Student: What surface of the target, a putative proteasome-type protease, does this nanobody cover?

The target sequence is: MTYCLAITMDAGLVFASDSRTNAGADQVSTYSKMHTFEVDEDRVFVLLTAGNLATTQAVLARLKRDIEDNVEESLHTVRGMSDAAEYLGRVNREEQEKHGEALTKAGFRADASFIIGGQFAGQEPEIYLVYPQGNFITASSHTRFLQIGESKYGKPILDRIVSHDGDLGDAARCALVSIDSTMRSNVTVGPPIEVIVYERDSLTFEHYLCLEADDTYLTDLKRAWDDNIKAAFRDLPRFDWEAARGSKRRGTEVTVNRRSTRKPSKKTG

The starting nanobody is: QLQLVESGGGLVQAGGSMRLSCAASRNIGVFEVGWHRQAPGKQRELVAKITRFETDYADSVKGRFTISRDNTKNTVYLQMNSLKVEDTAVYYCAAGLTLQTSAYWGQGTQVTVSS

Tutor: Mostly strands and adjoining loops. CDR1 lies against target E38, E206 and Y208, CDR2 reaches the patch around S32 and E194, and CDR3 follows the strand from T36 to E38. Numbering is sequential along each chain, with no antibody scheme. All the structures and outcomes here are computed, not measured.

Student: What does Y104M do to the binder?

Tutor: It scores far below the starting design. Y104 hydrogen-bonds to target D40, and with methionine the model cannot place the nanobody reliably. Methionine has no hydroxyl, so losing that bond may contribute.

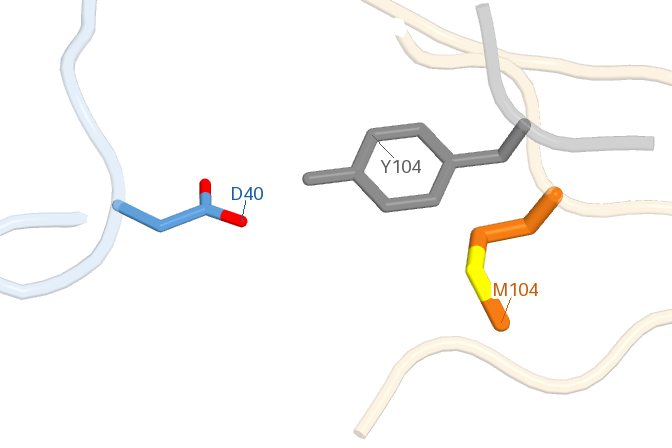
Binder mutation Y104M is shown beside target D40, with the old side chain gray, the new one orange and the target blue. The close-ups each come from a single predicted structure, whose polar contacts are dashed; only those that persist from model to model count as bonds in the text.

Student: What about L97N?

Tutor: This design is far more likely to bind, by the model, and becomes the parent for further mutations. Leucine rests against target T36, F37 and E38. Asparagine still touches the first two and hydrogen-bonds to T36, while binder T98, L99 and Q100 gain contacts along that strand. Although binder N27 loses a hydrogen bond, the small amide seems to seat CDR3 better.

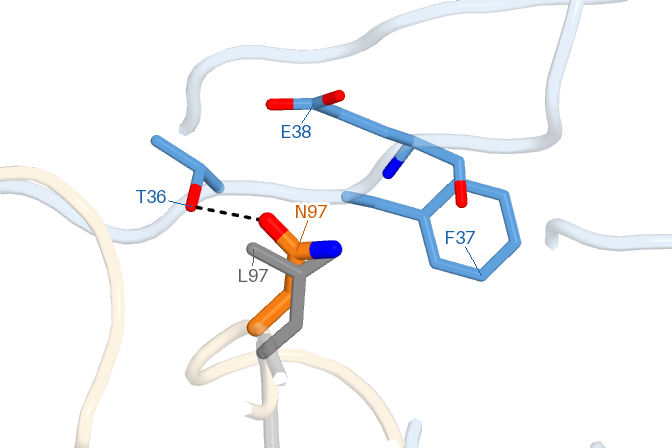
L97N is shown with target T36, F37 and E38.

Student: And L99T, on that parent?

Tutor: It is predicted to destabilize the complex. Leucine contacts target H35, T36 and F37, whereas threonine keeps only F37 and a hydrogen bond to the T36 backbone. Binder N97 and Q100 lose packing too, suggesting that leucine's longer, nonpolar side chain helps position the loop.

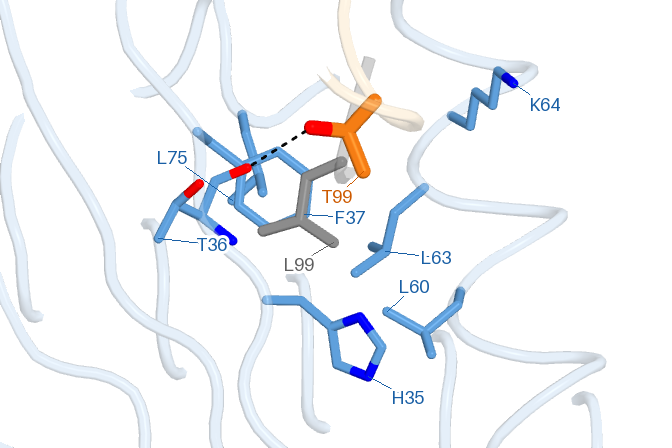
L99T appears among target residues including H35, T36, F37 and K64.

Student: How does G29A+T51E+T101P fare?

Tutor: It scores above the parent, and all three mutations carry forward. Alanine's methyl lies against target Y208, which glycine only grazes. Position 51 has no lasting contact before or after, and proline gives up threonine's faint contacts with target K64 and E68. Elsewhere, binder R26 gains a salt bridge to target D40, and N27 regains its bond to the E206 backbone. No single mutation can take the credit.

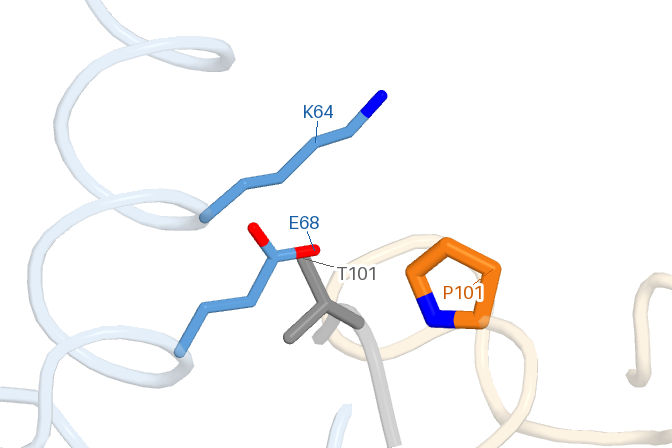
T101P is shown with target K64 and E68.

Student: What happens with A29P?

Tutor: The design is expected to be a weaker binder. Proline keeps alanine's contact with target Y208 and adds E206, but binder N97 leaves target T36 and bonds to the E38 backbone. Proline's rigid ring may shift how the neighboring loops sit.

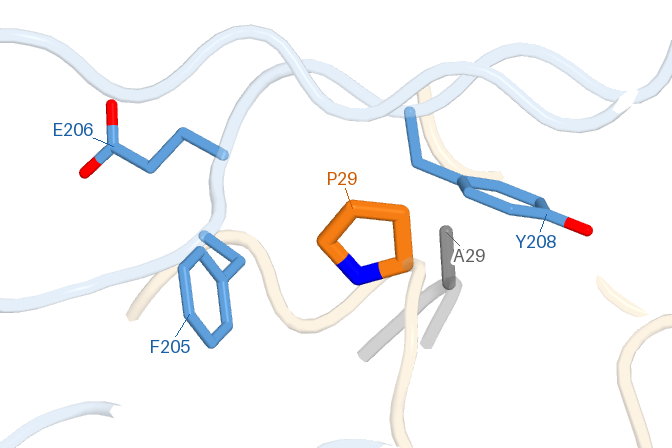
A29P is drawn beside target F205, E206 and Y208.

Student: How about N27Y+F53T?

Tutor: That scores far below the parent. Tyrosine stays against target E206, with the hydrogen bond moving from the backbone of E206 to that of Y208. Binder F53 nestles among target S19, T30, Y31, S32, P192, E194 and C210, while threonine merely brushes E212. Emptying that pocket is a plausible cause, though the two mutations are not separated.

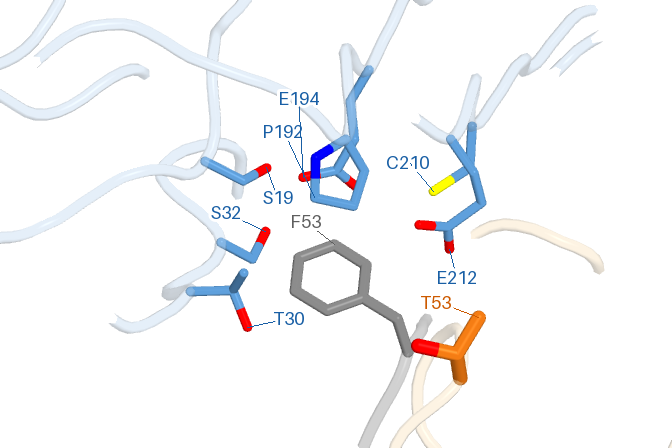
F53T is shown with target residues including S32, P192, E194 and E212.

Student: What comes of F53H+N97R+Q100F?

Tutor: By the model, it is much less likely to bind. In the parent, F53 fills its pocket, N97 hydrogen-bonds to target T36 and E38, and Q100 touches F37 and I67. The mutant has no dependable placement, so its contacts cannot tell us which change matters.

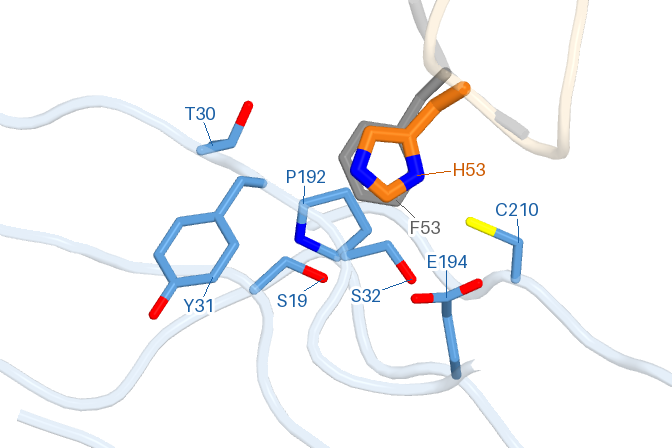
F53H appears with target residues including Y31, S32, P192 and E194.

Student: And T98Q?

Tutor: It scores about level with the parent, which stays. Threonine hydrogen-bonds to the backbone of target T36. Glutamine keeps that link, adds further bonds to T36 and touches H35, but binder N27 loses its bond to target E206. Extra local contacts need not improve the whole prediction.

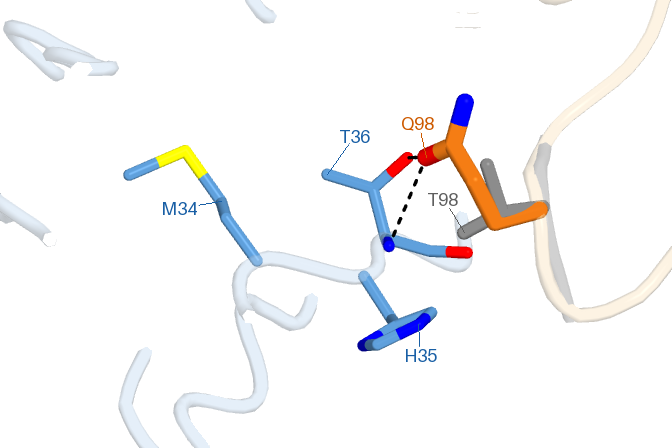
T98Q is drawn alongside target M34, H35 and T36.

Student: What does A29L+R52H+N97D do?

Tutor: It is predicted to destabilize the complex severely. The parent's A29 touches target Y208, R52 forms a salt bridge with E194, and N97 bonds to T36 and E38. No trustworthy arrangement emerges for the mutant. Mostly neutral histidine could forfeit the salt bridge, and aspartate could repel E38, but both are inferences.

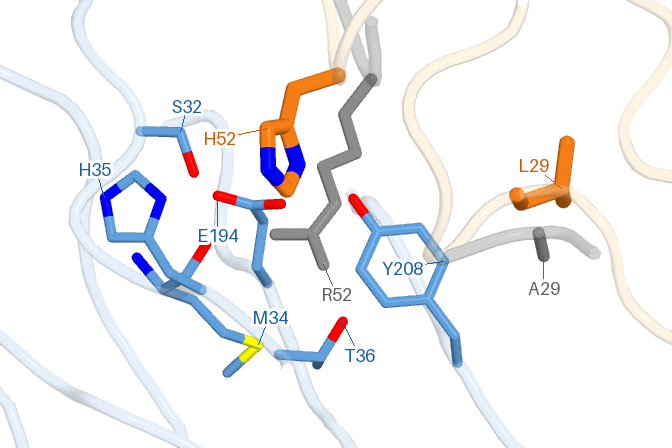
R52H and A29L are shown with target residues including M34, E194 and Y208.

Student: Where does R52W+T98Y land?

Tutor: It scores below the parent. Tryptophan keeps target Y208 and reaches C210, but lacks arginine's salt bridge to E194 and bond to the M34 backbone. Tyrosine trades threonine's bond to T36 for contact with L60, A61 and K64 on a target helix. The new aromatic packing apparently fails to repay the lost polar links.

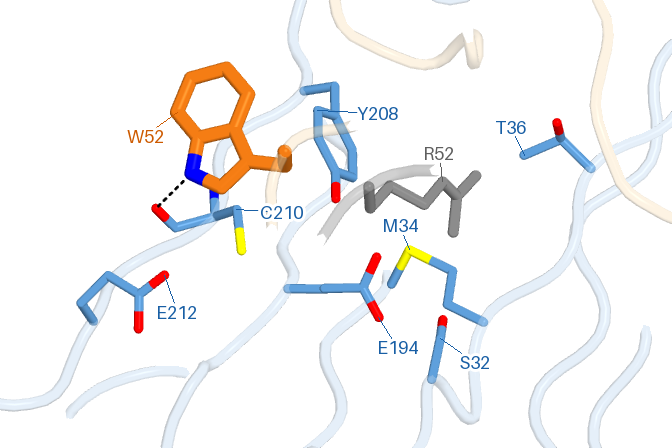
R52W is shown with target residues including M34, E194, Y208 and C210.

Student: What about N27D+R52Y+Y104D?

Tutor: This is expected to be a much weaker binder. The parent's N27, R52 and Y104 engage target E206, E194 and D40, respectively, and the mutant's position is too uncertain to assign contacts. Adding two negative charges and removing a positive one probably suits this acidic surface poorly.

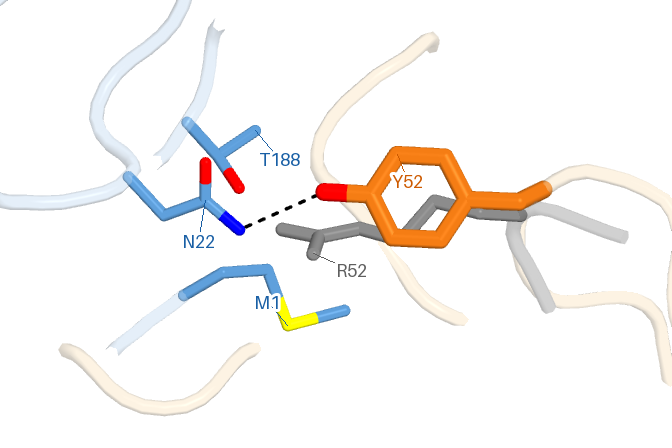
R52Y is shown near target M1, N22 and T188, with the old binder laid onto the new pose.

Student: And F31M+T98Q?

Tutor: The pair is predicted to stabilize the complex, giving a new parent. Methionine only skims target E38, where phenylalanine sits against it. Glutamine again adds contacts with H35 and T36, and binder R52 gains packing against target E194. Since T98Q alone changes little, F31M appears to help, at least alongside glutamine, though its own contacts do not explain why.

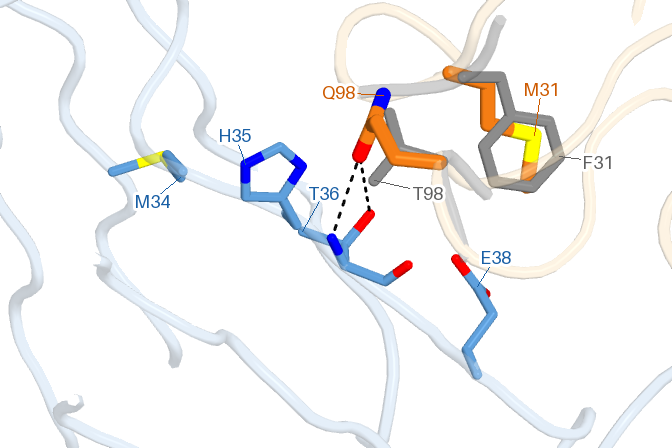
T98Q and F31M are drawn with target M34, H35, T36 and E38.

Student: How does N97Y compare?

Tutor: The model finds it less likely to bind than the parent. Tyrosine still touches target T36, F37 and E38 and bonds to E38, but asparagine's hydrogen bond to T36 disappears, as does binder L2's bond to target D40. A compact amide seems to fit this strand better than a bulky ring.

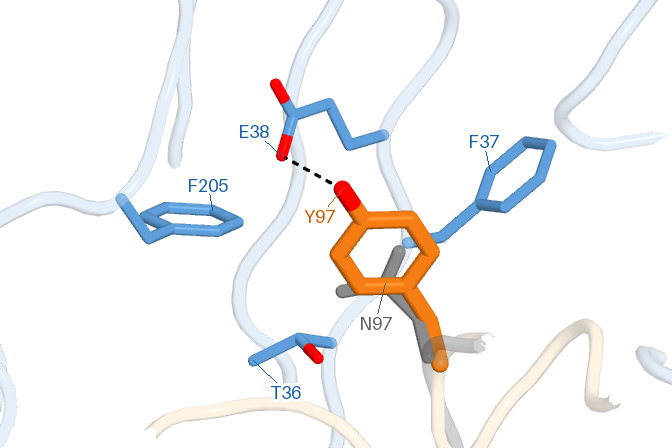
N97Y appears beside target T36, F37, E38 and F205.

Student: What happens with N27R+L99Y?

Tutor: It scores far below the parent. Arginine preserves asparagine's contacts with target E206. Tyrosine keeps F37 and K64 and adds H35 and L60, but loses leucine's contact with L47 and backbone pairing with T36. Binder R52 also loses packing. The larger ring may displace CDR3, although N27R could share the blame.

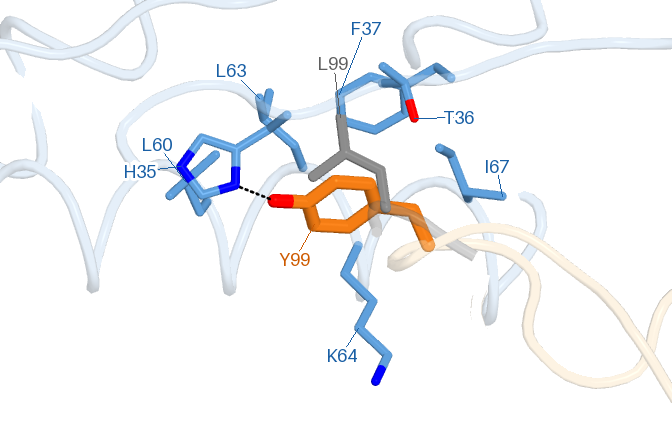
L99Y is shown among target residues including H35, F37, L60 and K64.

Student: And R26Y+F53L?

Tutor: A much weaker binder is expected. Tyrosine offers a hydrogen bond to target D40 in place of arginine's salt bridges to E38 and D40 and bond to T204. Leucine reaches only S32, P192 and E194 in phenylalanine's pocket. Binder Y104 also loses its bond to D40. Lost charge pairing and poorer pocket filling may both contribute.

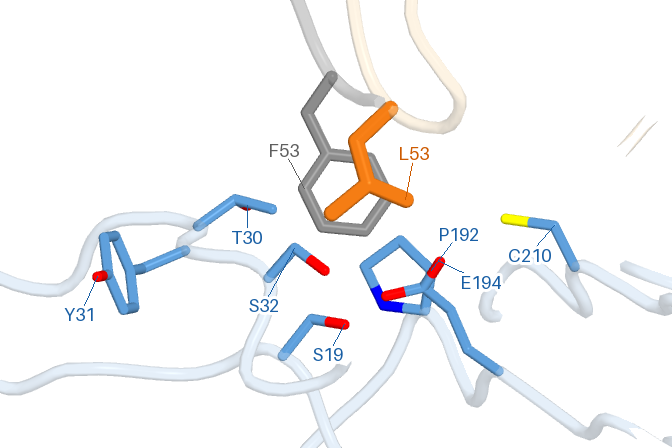
F53L is drawn with target residues including Y31, S32, P192 and E194.

Student: Which design is best overall?

Tutor: The one carrying G29A+F31M+T51E+L97N+T98Q+T101P. It scores far above the start, and its interface is predicted with confidence.

Its sequence is: QLQLVESGGGLVQAGGSMRLSCAASRNIAVMEVGWHRQAPGKQRELVAKIERFETDYADSVKGRFTISRDNTKNTVYLQMNSLKVEDTAVYYCAAGNQLQPSAYWGQGTQVTVSS

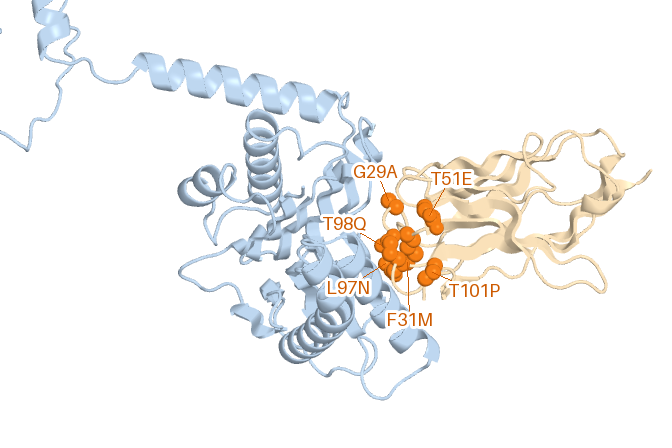
The whole final complex shows the target in pale blue and the binder in pale orange, with side chains that differ from the start as orange spheres.

Student: So what does this target want from a binder?

Tutor: The predictions favor a CDR3 that hydrogen-bonds along the target strand around T36. The clearest gain is a small, neutral amide at binder position 97, with leucine preferred at 99 against target F37. Glutamine at 98 is favored when paired with methionine at 31.

In CDR2, they favor phenylalanine at 53 to fill the pocket by target P192, and arginine at 52 to pair with E194. Near target E38 and D40, they favor arginine at binder 26 and tyrosine at 104, while alanine at 29 suits target Y208. Support for positions 26, 52 and 53 comes only from combined mutations, so it is less certain.

By these predictions, avoid shrinking binder F53, replacing Y104 or either arginine, putting proline at 29 or bulky rings at 97 and 99, and placing acidic side chains opposite the target's own.